A cysteine on a β-strand marks the site addressed here on the ASCH domain-containing protein of Parachlamydia acanthamoebae. The binder is a nanobody, numbered sequentially along its chain rather than by an antibody scheme. Every structure and binding effect below is computed, and none is measured.

Target: MLDINVEDQFFKLIKQGKKTVEGRLAKSKFLNLAPGDCLRINNQLIVFVQRVDCYPFFRDMLFHEGLKNVLPGCASLDEGENIYYRFYSREDEKKFGVIAVKLKLE

Starting nanobody: QVQLAESGGGLVQPGGSLRLSCSASGGTFGIFLMGWYRQAPGKQRELVASINLDVEDGTNYADSVKGRFTISRDNVEKRVYLEMNNLKPEDTAVYYCNARAEGSQYWGQGTQVTVSS

In silico complex, binder last:
């Protein structure tokens, strides 16, 4: 079981079933995730990994996974991309790539 | 579509070395990330090393293999190598090649590495 922290606004969207995909840099613990694995989010919510896919850039992930599924309420790919760059550098994105984790509640 | 062919596994004594090779064939256009995972009996599969084929310094290693293992790529073909030095019994596992394109991934059949005295 992998423990992760998610900012409160996104955590609420996960609990509501609105945010179904979690995006991270494709490195370390996240590349070890497989379908059926468990995540514990903010030491409160346990979810299951439904699938895992990688992309060269966050913008690719947002497009292919669906902006609504990754960042519900976000108006555009540009805005979504900028949200991710608040947390991750473009250098690290280029170096590692991005991983999308499809979440299943329960 | 994409087929991964692994080679180089075997039996080696502690402190020994092995070199794994993986080649991708078929529809390999768009593959940007390749790497090695391993799975020991009774353990979960874990990342060993990965390399981003589109950048100069896009390597990533598990902490347990840093300084001992080196991932590298062929400049011409979709081929990666894992040079494993100073092998330890805890490195014993089936090693799987993995290749990723946008929203897709492919696995090799695996090659056994056994480190035993």
């Amino acid at each position: 079981m992998l423990d992760i922290n998610v900012e409160d606004q996104f955590f609420k969207l996960i609990k509501q079933g609105k945010k179904t995909v979690e995006g991270r840099l494709a490195k370390s613990k996240f590349l070890n995730l497989a379908p059926g694995d468990c995540l514990r989010i903010n030491n409160q919510l346990i979810v299951f990994v439904q699938r895992v896919d990688c992309y060269p850039f966050f913008r690719d992930m947002l497009f292919h996974e669906g902006l609504k599924n990754v960042l519900p309420g976000c108006a555009s790919l540009d805005e979504g991309e900028n949200i991710y760059y608040r947390f991750y550098s473009r250098e690290d994105e280029k170096k590692f790539g991005v991983i999308a984790v499809k979440l299943k509640l329960e | 579509q994409v087929q991964l062919a692994e080679s180089g596994g075997g039996l080696v004594q502690p402190g020994g070395s092995l070199r794994l090779s993986c080649s991708a064939s078929g529809g390999t256009f768009g593959i940007f990330l390749m790497g090695w995972y391993r799975q020991a009996p009774g353990k979960q599969r874990e990342l060993v090393a990965s390399i981003n084929l589109d950048v100069e310094d896009g390597t990533n290693y598990a902490d347990s293999v840093k300084g001992r293992f080196t991932i590298s790529r062929d400049n011409v073909e979709k081929r990666v190598y894992l040079e494993m030095n100073n092998l330890k019994p805890e490195d014993t596992a089936v090693y799987y090649c993995n290749a990723r394109a946008e929203g897709s991934q492919y696995w090799g059949q695996g090659t056994q590495v056994t480190v035993s005295s």

In the starting model, binder F32 (CDR1) and R100 (CDR3) lie against that cysteine, target C54, while binder G103 hydrogen-bonds with it backbone to backbone. Framework residues meet the target around L31, and CDR2 reaches target K94. Each design is built on, and compared with, the best so far, called the working design.

## Design 1: D54N/D57G

The binder carrying D54N/D57G shows a predicted gain in affinity over the start. In CDR2, position 54 makes no lasting contact and 57 only grazes target K95, before and after. Framework N60 gains a hydrogen bond to the backbone of target A26. The loop may settle differently without these negative charges, but local contacts do not explain the gain. Both substitutions are kept.

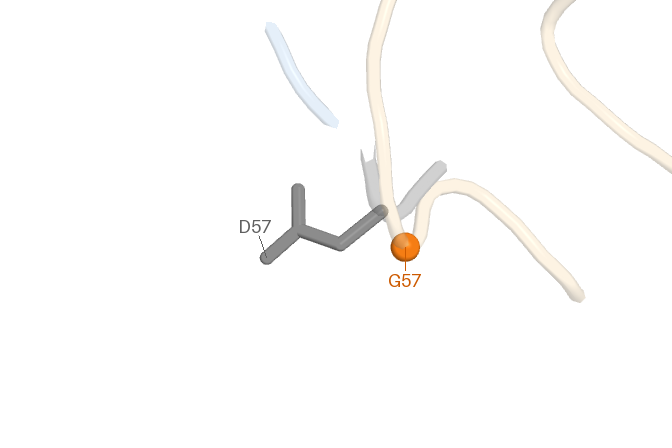
D57G has no target residue close enough to draw; close-ups show old side chains in gray, new ones in orange and target residues in blue. Throughout, dashed lines are the polar contacts of just the one model drawn; some don't hold up in repeat predictions, and the text doesn't count them.

## Design 2: F29S/L33I/R100F

With F29S/L33I/R100F present, the binder's hold is predicted to tighten. R100 met only target C54, whereas F100 spreads across L31, V52, D53 and C54, a largely nonpolar patch that plausibly suits an aromatic ring. In CDR1, I33 rests on target C54, which leucine only brushed, and 29 stays out of contact. Credit cannot be divided, and all three enter the working design.

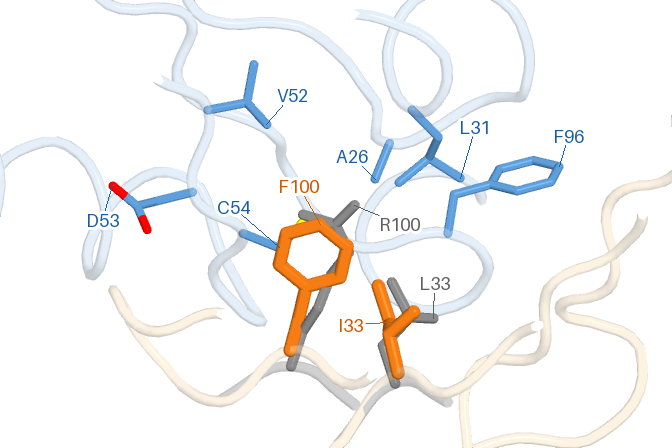
R100F and L33I are shown with target L31, V52, D53 and C54.

## Design 3: I33E/F100Y/S104W

In the I33E/F100Y/S104W variant, modelled recognition is far poorer, and no reliable complex emerges. Charge and a hydroxyl replace or modify nonpolar groups against target C54, while CDR3 gains bulk near target D53. Any of these could be responsible.

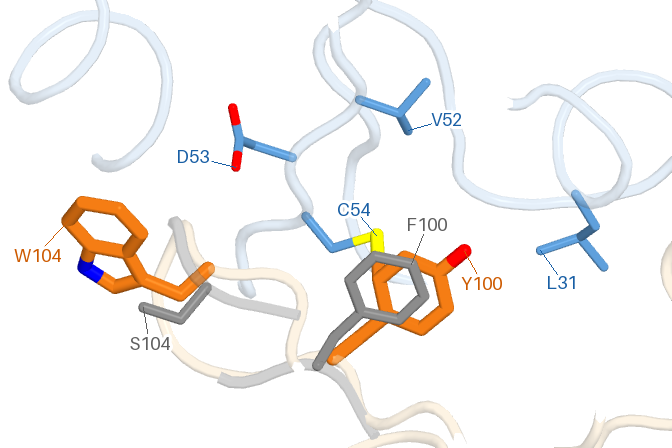
F100Y and S104W are shown with target L31, V52, D53 and C54.

## Design 4: I33W/V55W/G103R

For I33W/V55W/G103R, predicted affinity falls sharply, leaving the binder's placement uncertain. Binder I33 and G103 sat against target C54, and V55 against target K94 and K95. Every replacement is much larger, so crowding is a reasonable guess.

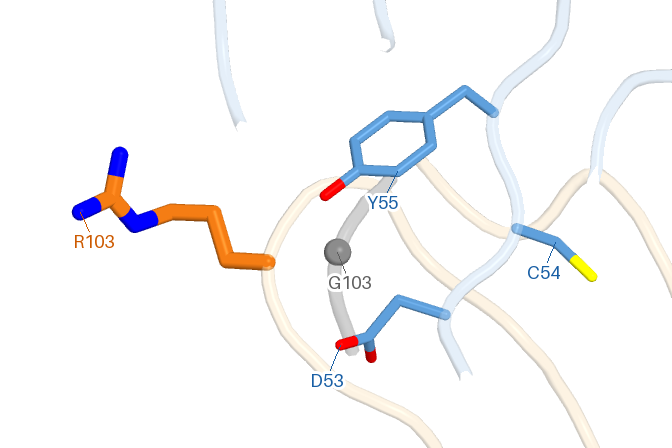
G103R is laid onto the earlier pose beside target D53, C54 and Y55.

## Design 5: F32V/G58N/S104V

The F32V/G58N/S104V variant's affinity is estimated to be far lower, with no dependable binding geometry. Valine probably cannot span target C54, Y55 and P56 as the ring of binder F32 does. The other substitutions, at light contacts with target K95 and D53, may contribute too.

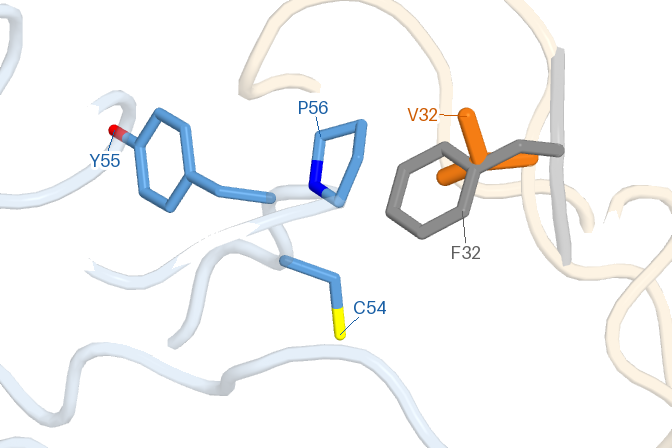
F32V is laid onto the earlier pose beside target C54, Y55 and P56.

## Design 6: G57D/F100R/E102R

The binder carrying G57D/F100R/E102R shows a predicted loss of affinity. In CDR3, R102 turns a like-charge approach to target D60 into a salt bridge, but gives up target P56 and the hydrogen bond to H64. R100 loses target V52 and D53, and D57 still just grazes target K95. The bridge seemingly cannot offset the lost contacts and the two reversions.

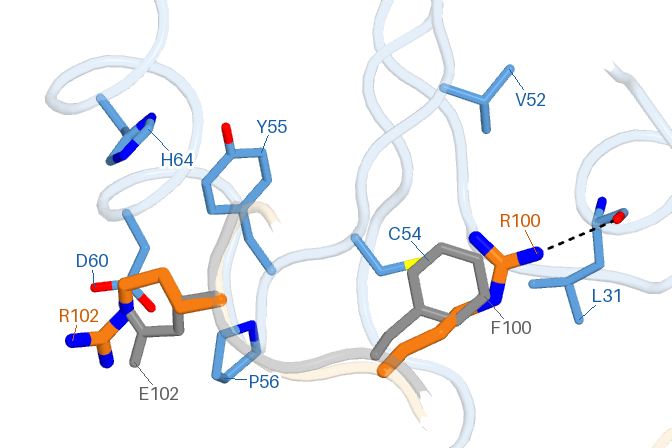
E102R and F100R are shown with target L31, V52, C54, Y55, P56, D60 and H64.

## Design 7: N52Y/F100Y/A101L

With N52Y/F100Y/A101L present, the hold is expected to loosen greatly, and the model finds no convincing placement. Tyrosine removes the amide of binder N52, which bonded to the backbone of target K94 and K95. Both CDR3 substitutions add bulk near target C54, so the cause remains open.

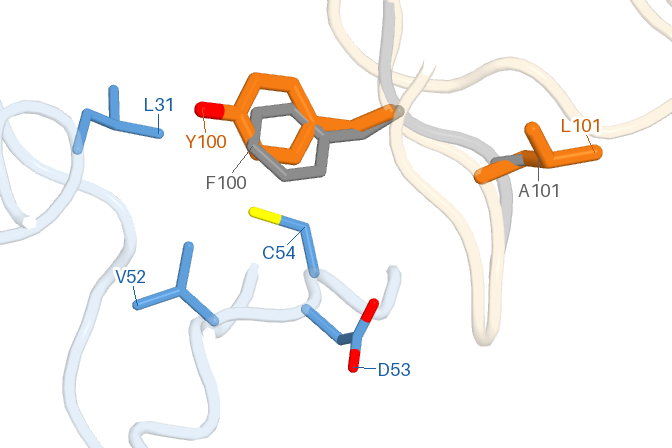
F100Y and A101L are laid onto the earlier pose beside target L31, V52, D53 and C54.

## Design 8: F32Y/G57D

In the F32Y/G57D variant, computed recognition is much poorer, and the binder sits differently. Y32 meets target L31 and C54, leaving Y55 and P56, and D57 loses touch with the target. Since the usual pose has accommodated D57 before, the added hydroxyl is the likelier cause, though it is not tested alone.

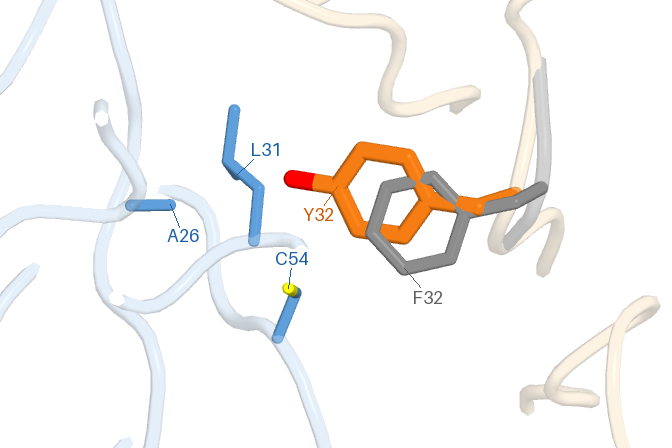
F32Y is shown with target A26, L31 and C54, the old binder laid onto the new pose.

## Design 9: F32Y/N52L/G58L

For F32Y/N52L/G58L, predicted affinity drops steeply, with no trustworthy complex. Besides repeating the tyrosine at 32, this design replaces a glycine next to target K95 and gives binder position 52 a side chain that cannot hydrogen-bond to the target backbone.

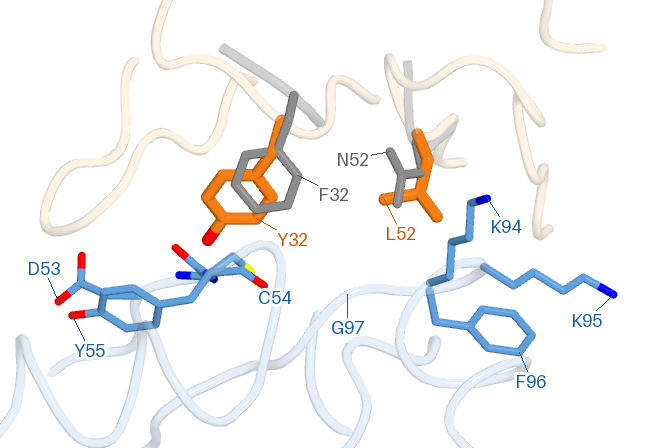
F32Y and N52L are laid onto the earlier pose near target C54, Y55 and K94 to G97.

## Design 10: S50F/T59M/E102M

The S50F/T59M/E102M variant's affinity is estimated to be much lower. In CDR2, F50 presses on target L31, which serine only skimmed, and M59 loses a faint contact with target F96. M102 lies along target Y55, P56, D60 and H64, without glutamate's hydrogen bond. Meanwhile binder N52 loses its bond to target K94, and binder N60 releases target A26 and K27. The added packing may come at the expense of these anchors.

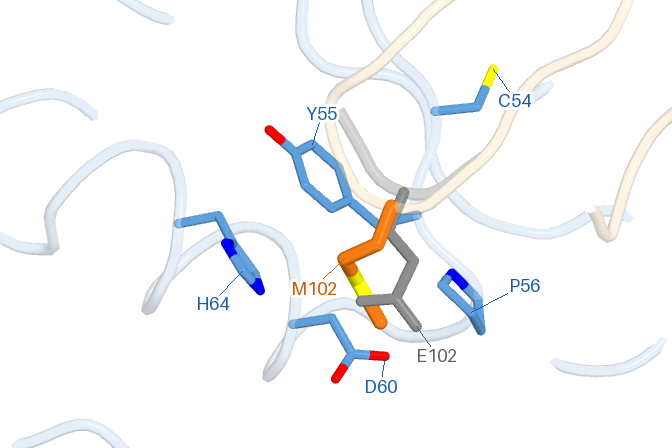
E102M is shown with target C54, Y55, P56, D60 and H64.

## Design 11: V55D/G103Y

The binder carrying V55D/G103Y shows a computed loss of affinity. Y103 rests on and hydrogen-bonds to target H64, but the backbone bond with target C54 disappears, a likely cost. D55 leaves target K94 and K95 despite its complementary charge. Binder N52 shifts its bonding to the backbone of target F96, and binder N54 picks up that of target K94.

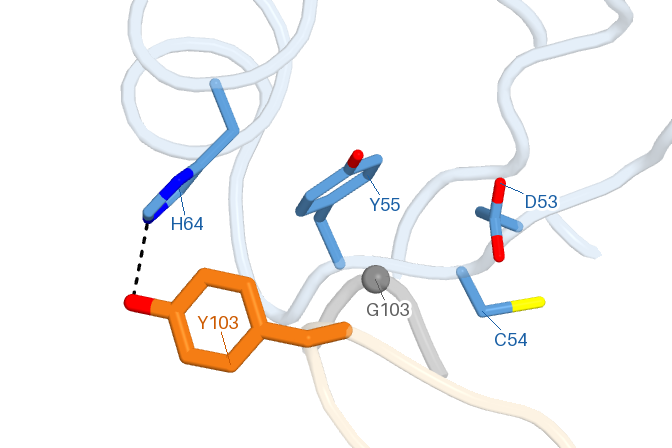
G103Y is shown with target D53, C54, Y55 and H64.

## Design 12: G58D/S104N

With G58D/S104N present, the hold is predicted to weaken greatly, and the pose changes. Binder position 58 moves from the edge of target K95 to a salt bridge with target R51, close to the like charge of target D53. Position 104 moves from target D53 to K95. The bridge belongs to a different arrangement and is no sign of a better fit.

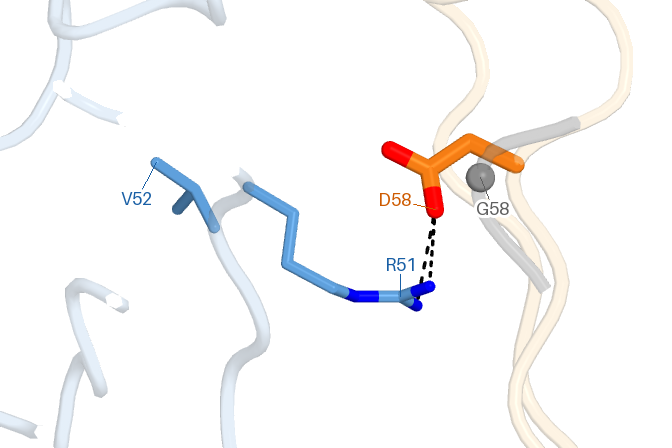
G58D is shown with target R51 and V52, the old binder laid onto the new pose.

## Design 13: G103H

In the G103H variant, modelled recognition is far poorer. Histidine lies against target Y55 and H64, and binder E102 gains packing with target D60 and H64, but the backbone bond to target C54 is gone. This lone substitution suggests that glycine permits a close main-chain approach worth more than the added contacts.

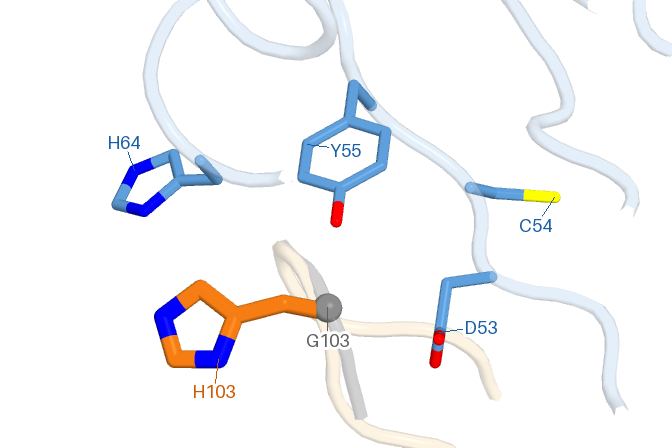
G103H is shown with target D53, C54, Y55 and H64.

## Design 14: F32E/G103V/Q105H

For F32E/G103V/Q105H, expected affinity falls a long way, and the complex is too uncertain to interpret. Both the binder's ring over target C54, Y55 and P56 and its backbone-bonding glycine are removed. Any effect at 105, on the fringe of target V52 and D53, is masked.

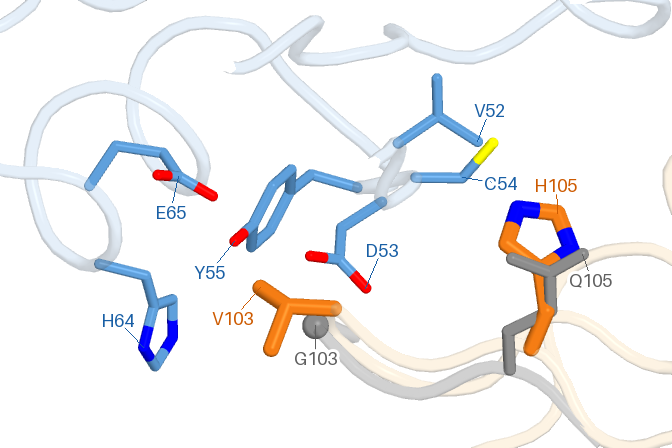
Q105H and G103V are laid onto the earlier pose near target V52 to Y55, H64 and E65.

## Design 15: N52I/T59N/F100W

The N52I/T59N/F100W variant's affinity is estimated to be far lower, without a credible pose. Binder position 52 again loses its amide, tryptophan may overfill the patch between target L31 and C54, and 59 changes beside target F96. Their effects cannot be separated.

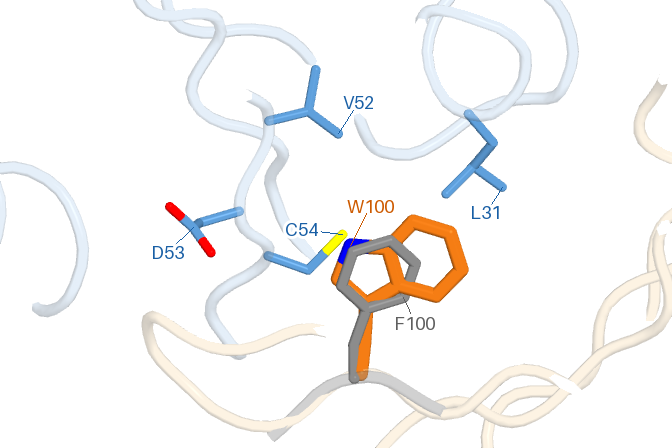
F100W is laid onto the earlier pose beside target L31, V52, D53 and C54.

## Design 16: V55P

The binder carrying V55P shows a predicted gain in affinity. Proline gives up valine's contacts with target K94 and K95, but CDR2 rearranges. Binder G58 forms a backbone-to-backbone hydrogen bond with target K95, while binder N52 now lies against K95 and moves its bonding from the target's K94 and K95 to the F96 backbone. V55D came with a similar N52 shift but without the G58 bond, so proline may help by shaping the loop for that bond. V55P joins the working design.

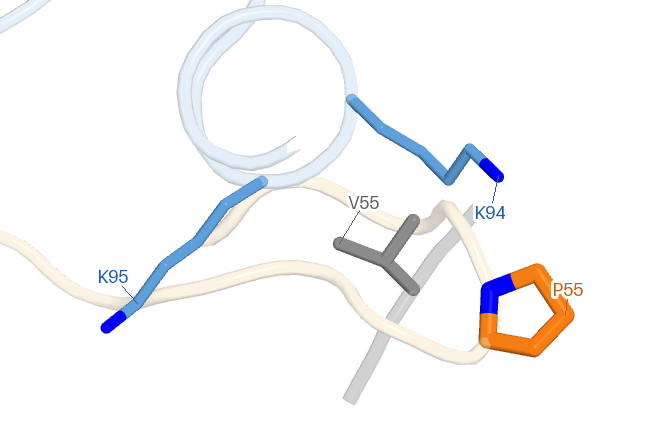
V55P is shown with target K94 and K95.

## Design 17: E102K

With E102K present, the predicted hold stays about the same. Lysine keeps glutamate's contacts with target Y55, P56 and D60, adds H64, and forms a salt bridge with D60. Solvent may dampen the charge effect, but the contacts do not explain the lack of gain. E102 stays.

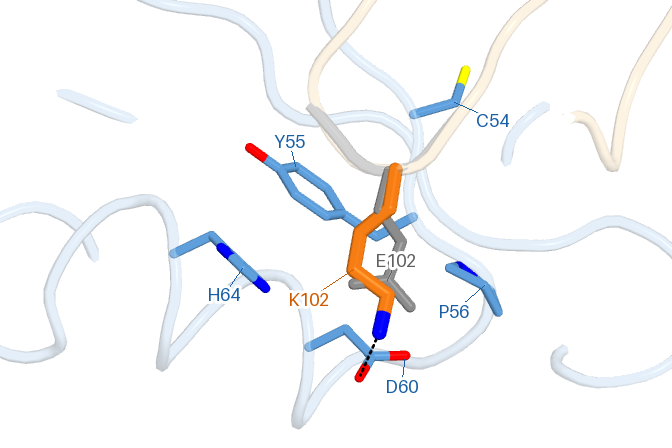
E102K is shown with target C54, Y55, P56, D60 and H64.

## What the target wants

Design 16 is the best overall. It carries F29S/L33I/D54N/V55P/D57G/R100F, has a confidently modelled interface, and is predicted to bind far better than the start.

Final nanobody: QVQLAESGGGLVQPGGSLRLSCSASGGTSGIFIMGWYRQAPGKQRELVASINLNPEGGTNYADSVKGRFTISRDNVEKRVYLEMNNLKPEDTAVYYCNAFAEGSQYWGQGTQVTVSS

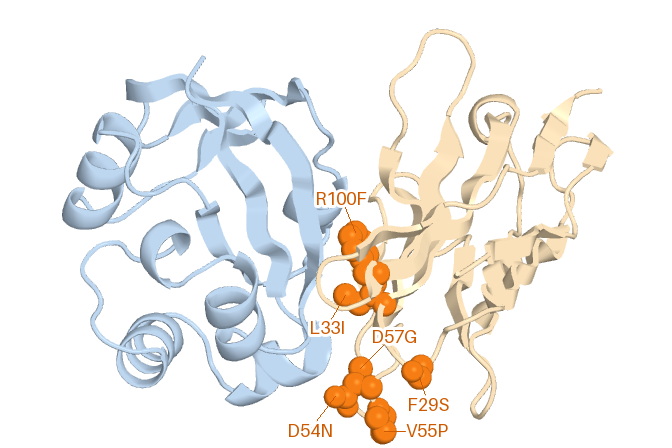
The final complex shows the target in pale blue, the binder in pale orange and side chains that differ from the start as orange spheres.

The predictions favor nonpolar cover around target C54: binder F32 extending to target Y55 and P56, I33 on the cysteine itself, and F100 reaching target L31. Every tested replacement of these three fares worse, including other aromatics, though always alongside other substitutions.

They also favor hydrogen bonds to the target's backbone. The clearest case is glycine at binder 103, paired with target C54. In CDR2, the preferred combination is asparagine at 52 and glycine at 58, bonding to target F96 and K95, with proline at 55 apparently shaping the loop. Framework Y37, L47 and N60 bond to the target backbone between A26 and N32, but are never varied.

Binder position 102 accepts glutamate or lysine, both long enough to lie along target Y55 and P56. The predictions argue against enlarging G103, adding polar groups to the nonpolar cover, or trading backbone bonds for extra bulk, and no design that gains a salt bridge improves predicted affinity.